Fitting a nanobody to a Streptomyces MmcQ/YjbR family protein

A binder for this MmcQ/YjbR family DNA-binding protein from Streptomyces has to cover aromatic and aliphatic side chains that lie among charged ones. Burying the oily groups is favorable, but taking water from a charge is costly unless a partner replaces it. The binder here is a 113-residue nanobody. All structures and binding outcomes come from computation, not measurement.

Target sequence: MSASGDRLQDTARRAALALPDVSHGYPFTPGLDVYKVAGKVFLIVTDDPDEQIITVKCEPEHARAHVRGYASITPGRYLDKRHWISLGPGPGITERLITDAVEDSYDLVAERLPRPAPRVRRARRRRVVPEPPADPRRLRQGQ

Starting nanobody: QVQLQESGGGLVQAGGSLRLSCAASGNTFSENMMGWYRQAPGKEREFVAAITDDGRTNYADSVKGRFTISRDNAKNTVYLQMNSLKPEDTAVYYCASKFGEYWGQGTQVTVSS

Folding the sequences together gives this model.
Amino acid sequence: MSASGDRLQDTARRAALALPDVSHGYPFTPGLDVYKVAGKVFLIVTDDPDEQIITVKCEPEHARAHVRGYASITPGRYLDKRHWISLGPGPGITERLITDAVEDSYDLVAERLPRPAPRVRRARRRRVVPEPPADPRRLRQGQ
Amino acid sequence: QVQLQESGGGLVQAGGSLRLSCAASGNTFSENMMGWYRQAPGKEREFVAAITDDGRTNYADSVKGRFTISRDNAKNTVYLQMNSLKPEDTAVYYCASKFGEYWGQGTQVTVSS
């Protein structure tokens, strides 16, 4: 389900404010609401009724895939085009996609923090320990 | 780590012109939106102008038509051309990158009547 521009931006703001240690404000212009963690930008909300976009950090390969796969996702404004994307309302721009994009951006930026809270809990990613019934719980060979 | 260094400030009579420069060291400049802010005595720091990496610009209403922001990505430098200066433009001018993640030390501009 695609989101309108207002809903896109409201969704992004809520997702950002649900994350720890987030601050935000308008450091450059009244039209750009900038969200930071540890002094580093992870989300920009463009407060312009004619251009209701958000801008988030994204891994370069994922960024290119998004730009190719979504009509309303473009290389990021304001920051480097390899690591940032801008999302506008449009086909496929769901609240889930928006929330995931904000959380992923936060995680990328927060990687420099000593011990960030686990963010991706829904599909979980765990270090594989020696698997009991499915796989060998034994030490690796080749040693 | 990033350093921003402003230069070009000074004393100028009303109606005059100055060109400020902001040189960046490190690799934060070429892909980032850059901006100029100013702070007059007893006032909050205020936005003056910004420029994206591809040259799109935005200005505070108080300086539109008088100030021009530009950049030279090969030199990692952003400029502020200030024309038709007024006493109310008197302030310390700061360069900033990445929406205030990095700031310069500031350069004084004083406009006398």

Residues are numbered sequentially along each chain, not by an antibody scheme. At the start, the target's loop residue Phe28 touches the binder's Met33, Tyr37, Phe47, Ala50, Ala96 and Phe99, while the binder's Asp53 forms a salt bridge with the target's Lys81. Each mutant is made from and compared with the template, the best design so far.

Here is how the E31N mutant fares: it is predicted to bind about the same as the template. The binder's Glu31, in CDR1, rests against the target's Asp80, a like charge. Neutral asparagine removes that pairing but only grazes the target's Tyr78, Leu79 and Asp80. Reduced repulsion may be offset by lost packing, and Glu31 stays.

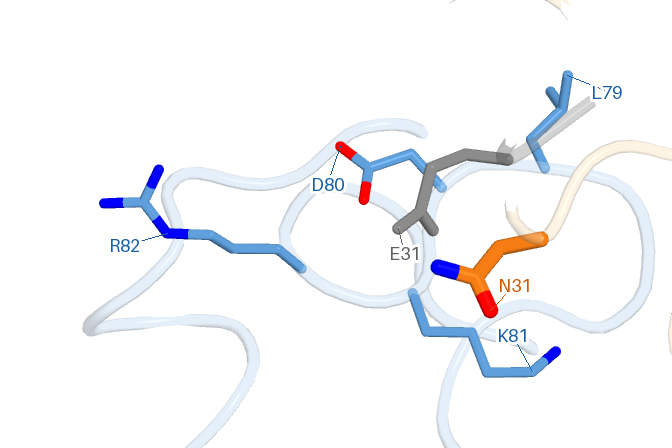
E31N near the target's Leu79, Asp80, Lys81 and Arg82, with the old side chain gray, the new one orange and target residues blue. These views use one predicted model apiece and draw its polar contacts as dashes; a bond that most other predictions lack is treated as absent in the text.

As for K98D in CDR3, the modelled binding is much like the template's. Lysine and aspartate both lie against the target's Leu79, which suggests that the sign of the charge matters little here. The template keeps Lys98.

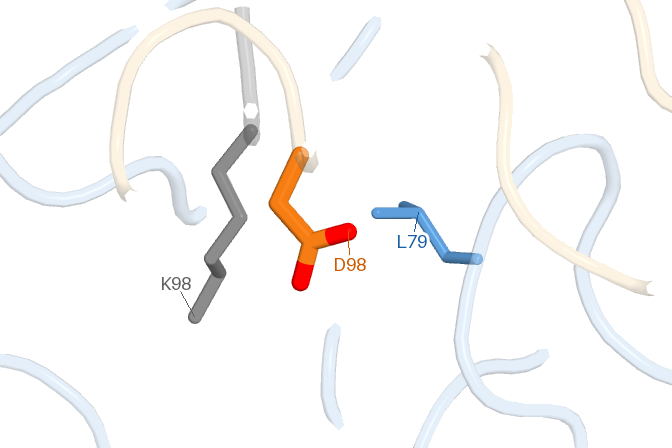
K98D beside the target's Leu79.

According to the prediction, the E101M mutant binds worse than the template. The binder's Glu101, in CDR3, lies along the target's Lys40 and Val41 and hydrogen bonds to the Val41 backbone. With methionine, the model cannot place the binder reliably. A thioether is probably a poor substitute for a carboxylate at this polar strand edge, and Glu101 is retained.

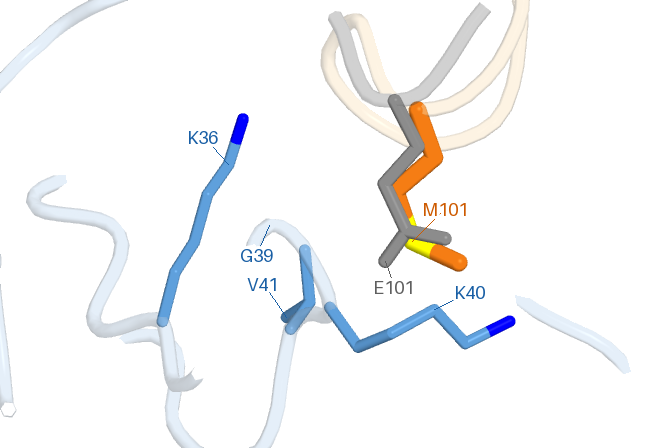
E101M with the target's Lys36, Gly39, Lys40 and Val41.

With G100I, the computed result is better binding. In CDR3, the binder's Gly100 only brushes the target's Phe28 and Lys36, whereas isoleucine packs against Pro27 and Phe28. The binder also shifts: its Thr28 meets the target's Asp80, and its Glu31 gains a backbone hydrogen bond with Leu79 and contact with Lys81, although its Tyr37 loses a hydrogen bond to the Phe28 backbone. The added nonpolar cover and the new seating may both contribute. This mutant becomes the template.

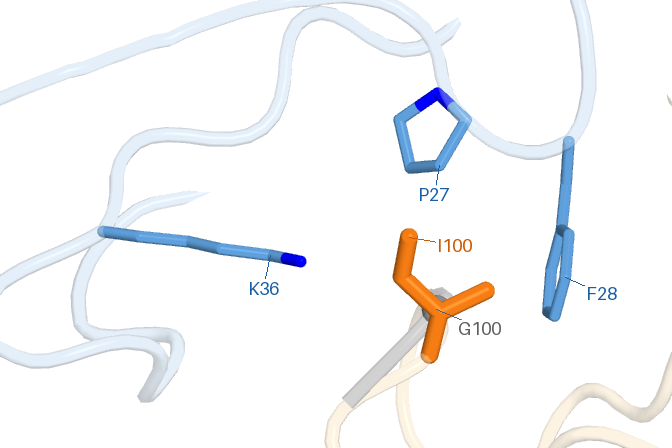
G100I with the target's Pro27, Phe28 and Lys36.

As for A96W, the predicted binding is far weaker. The methyl group of the binder's Ala96, at the base of CDR3, touches the target's Phe28. Tryptophan leaves no trustworthy arrangement of the complex, likely because its indole needs the space that Phe28 occupies. The replacement is dropped.

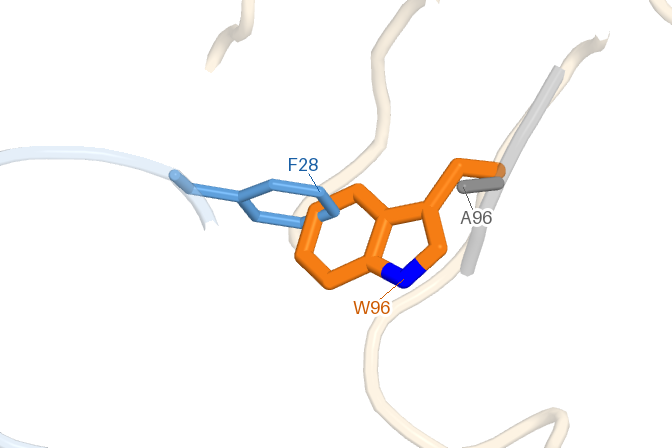
A96W laid onto the earlier design's pose, with the target's Phe28.

According to the prediction, the F99L mutant binds far worse than the template. The binder's Phe99 reaches from CDR3 into a hydrophobic patch formed by the target's Pro27, Phe28, Leu32, Val34, Val41, Ile44, Tyr78 and Leu79, and makes a backbone hydrogen bond to Lys36. No dependable pose emerges with leucine. Although also hydrophobic, it presumably lacks the reach and flat face to fill the patch. Phe99 stays.

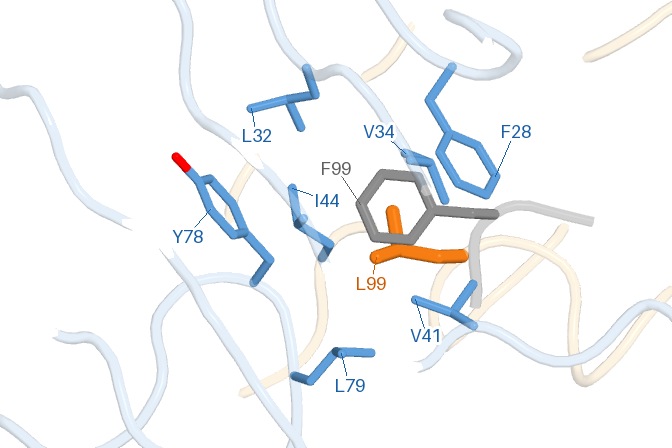
F99L among the target's Phe28, Leu32, Val34, Val41, Ile44, Tyr78 and Leu79.

For G35S, the expected outcome is far worse binding. The binder's Gly35, at the end of CDR1, makes only glancing contact with the target's Phe28, and with serine the docking becomes uncertain. Glycine may be valuable for the room it leaves the ring, so that even a small side chain intrudes. It remains in the template.

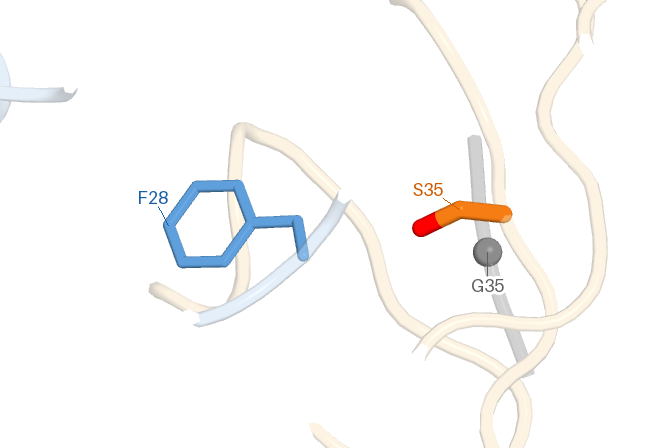
G35S next to the target's Phe28.

Turning to K98G, the modelled binding is far looser. Glycine removes the side chain that rests on the target's Leu79, and the binder has no convincing placement. Since aspartate was tolerated in the earlier template, the position seems to need a side chain more than a positive charge, whether for packing or for restraining CDR3. Lys98 is kept.

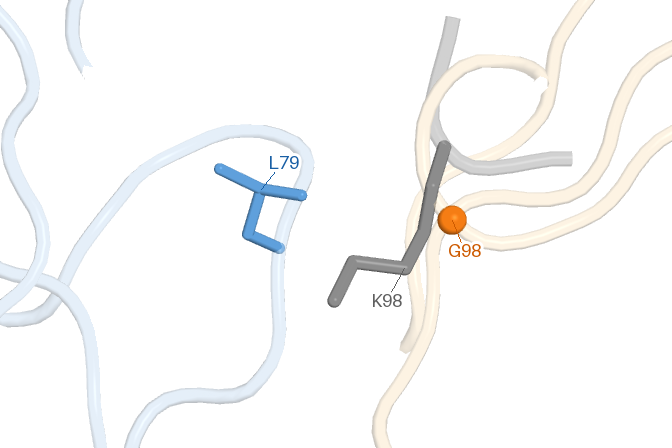
K98G beside the target's Leu79.

According to the prediction, the A96V mutant binds better than the template. Valine contacts the target's Phe28 just as alanine does, with no new partner. Its two extra carbons plausibly fill a small gap beside the ring, one that tryptophan would overfill. The template now carries G100I/A96V.

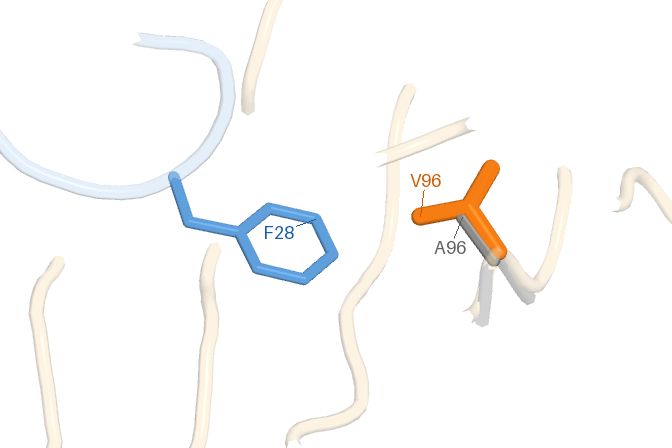
A96V against the target's Phe28.

Here is the result for N58F: it is predicted to bind far worse. The binder's Asn58, in CDR2, hydrogen bonds to the backbone of the target's Phe28 and leans on Thr29. Phenylalanine loses the bond and scarcely reaches Thr29. A new contact between the binder's Thr52 and the target's Tyr78 apparently cannot compensate, and the mutant is set aside.

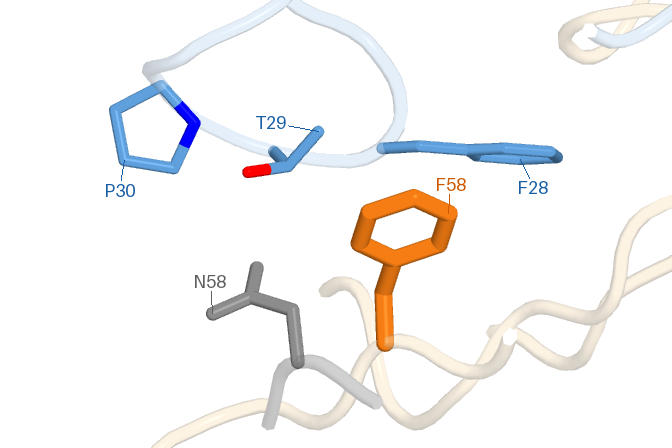
N58F with the target's Phe28, Thr29 and Pro30.

As for M33Q in CDR1, the computed binding is much weaker. The binder's Met33 packs against the target's Phe28 and Leu32 and shares a backbone hydrogen bond with Tyr78. Glutamine keeps only the Phe28 contact, the pose shifts, and the binder's Thr28 leaves the target's Asp80. The amide is similar in length but probably too polar for these neighbors. Met33 stays.

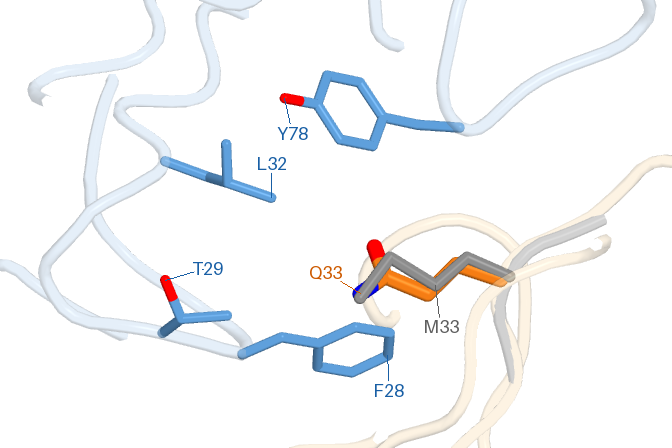
M33Q with the old binder laid onto the new pose, showing the target's Phe28, Thr29, Leu32 and Tyr78.

According to the prediction, the M33Y mutant binds worse than the template. Tyrosine preserves methionine's contacts, including the backbone hydrogen bond, and adds packing on the target's Tyr78, so the contacts alone do not explain the loss. Taken with glutamine, it suggests a preference for a side chain both nonpolar and flexible. The template is unchanged.

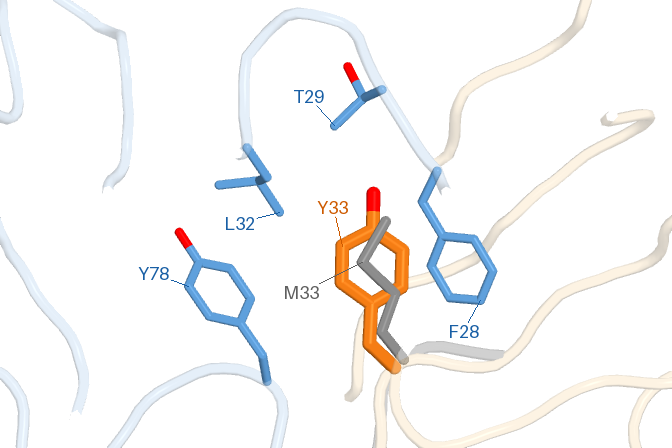
M33Y with the target's Phe28, Thr29, Leu32 and Tyr78.

With G35I, the forecast is far worse binding. Where the binder's glycine just skims the target's Phe28, isoleucine yields no reliable complex. A polar and a nonpolar replacement now give the same result, which points to lack of space as the likely cause. Gly35 is retained.

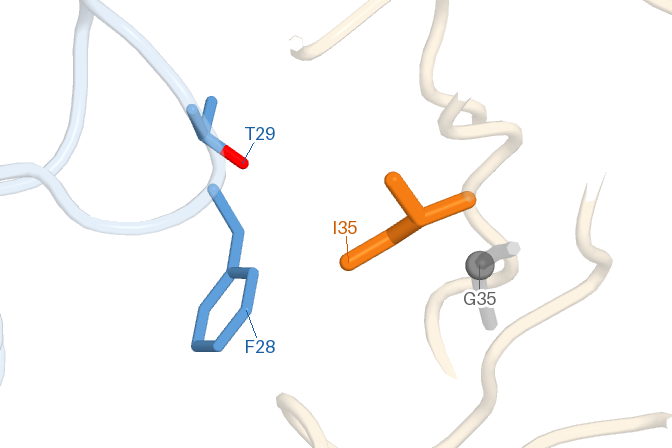
G35I near the target's Phe28 and Thr29.

In the case of N58Y, the modelled binding is looser. Tyrosine keeps the packing on the target's Thr29, which may be why it suffers less than phenylalanine. Both rings forfeit the hydrogen bond to the target's Phe28 backbone, suggesting that the small amide is what suits this spot. Asn58 stays.

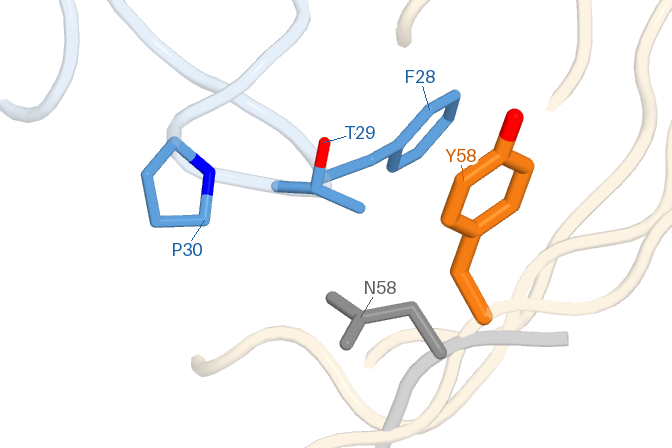
N58Y with the target's Phe28, Thr29 and Pro30.

According to the prediction, the R56H mutant binds worse than the template. The binder's Arg56, in CDR2, sits near a like charge, the target's Arg77, while histidine makes no lasting contact with the target. Removing a repulsion would be expected to help, so the contacts do not account for this result. Histidine is not adopted.

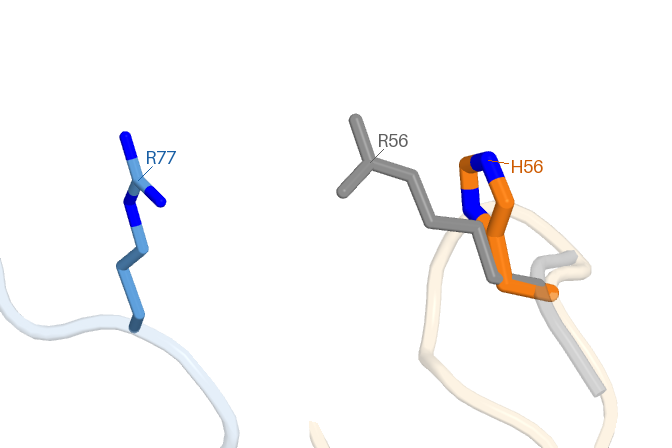
R56H near the target's Arg77.

For Y102G, the predicted outcome is worse binding. The binder's Tyr102, at the end of CDR3, only lightly touches the target's Lys40. Glycine loses that touch, and the binder's Glu31 also parts from the target's Lys81. The tyrosine may act indirectly by steadying CDR3, and it is kept.

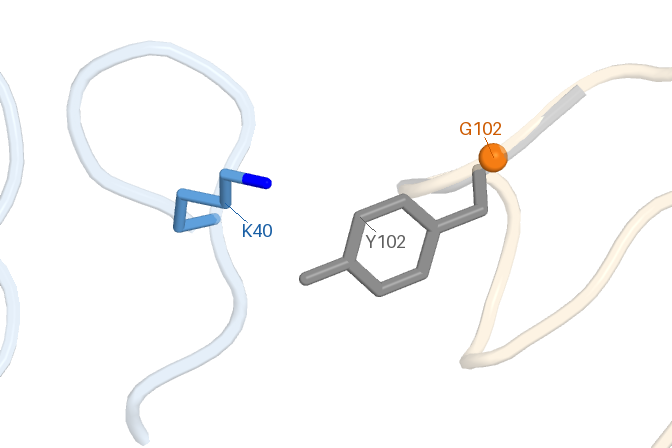
Y102G near the target's Lys40.

As for A50T in CDR2, the computed binding is far weaker. Both alanine and threonine contact the target's Phe28, so no lost partner explains the drop. A branched side chain bearing a hydroxyl may be too large or too polar this close to the ring. Ala50 remains.

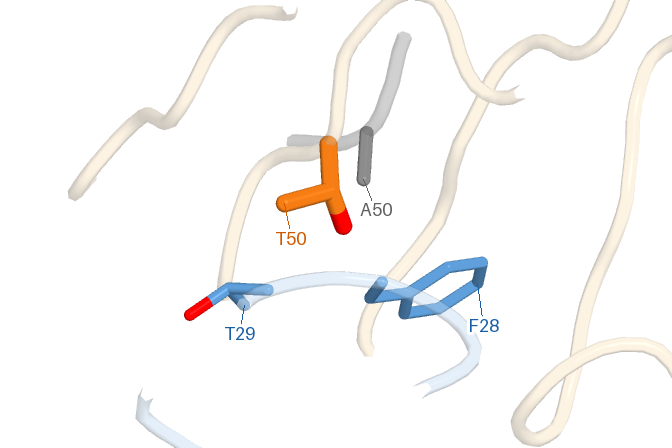
A50T with the target's Phe28 and Thr29.

According to the prediction, the R56K mutant binds better than the template. Lysine no longer sits close to the target's Arg77 and has no persistent target contact. Relief of repulsion cannot be the whole explanation, because histidine also leaves Arg77 and does worse; the contacts do not distinguish the two. R56K is carried forward.

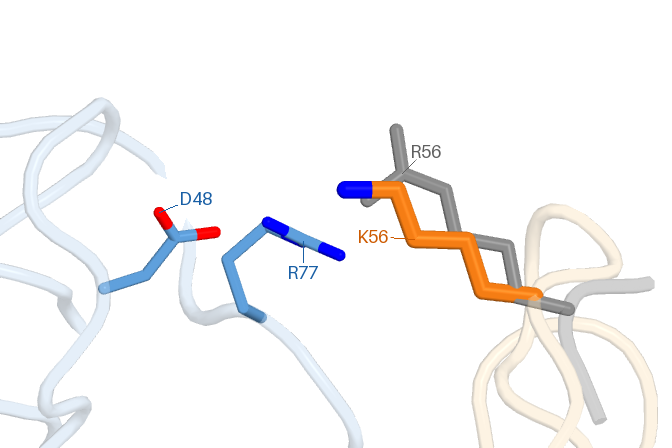
R56K with the target's Asp48 and Arg77.

The best design overall is G100I/A96V/R56K. It is predicted to bind far better than the starting nanobody, and its interface is modelled with confidence.

Final sequence: QVQLQESGGGLVQAGGSLRLSCAASGNTFSENMMGWYRQAPGKEREFVAAITDDGKTNYADSVKGRFTISRDNAKNTVYLQMNSLKPEDTAVYYCVSKFIEYWGQGTQVTVSS

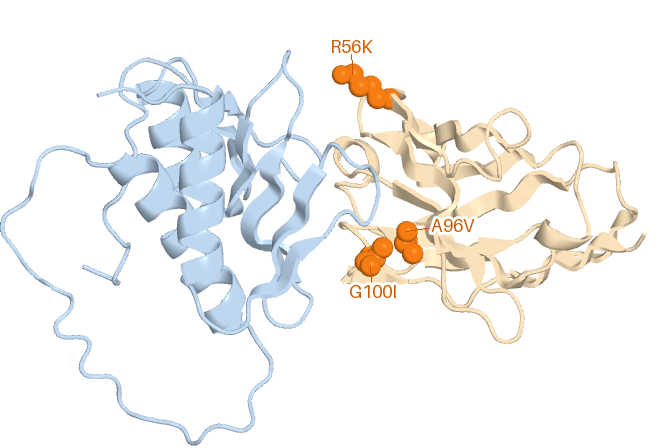
The final complex, with the target pale blue, the binder pale orange and side chains that differ from the start as orange spheres.

The predictions favor a binder that closely encloses the target's Phe28 and fills the adjoining hydrophobic patch. On the binder, that means the aromatic ring of Phe99 in the patch, flexible nonpolar Met33 against Phe28 and Leu32, and modest aliphatic bulk from Val96 beside Phe28 and Ile100 on Pro27. The binder's Tyr37 and Phe47 also line Phe28, though neither is varied. Space appears tight, with glycine preferred at binder position 35 and alanine at 50.

Around this core, the predictions favor the binder's Asn58 and Glu101, which hydrogen bond to the target's backbone, and its untested Asp53 keeps the salt bridge to the target's Lys81. Binder position 98 seems to need a side chain against the target's Leu79, of either charge, while tyrosine is preferred over glycine at 102 and lysine over arginine or histidine at 56. The changes to avoid, by these predictions, are those that crowd the target's Phe28, put polar groups against its ring, shrink the binder's Phe99, strip CDR3 side chains to glycine, or trade a hydrogen bond to the target's backbone for hydrophobic bulk.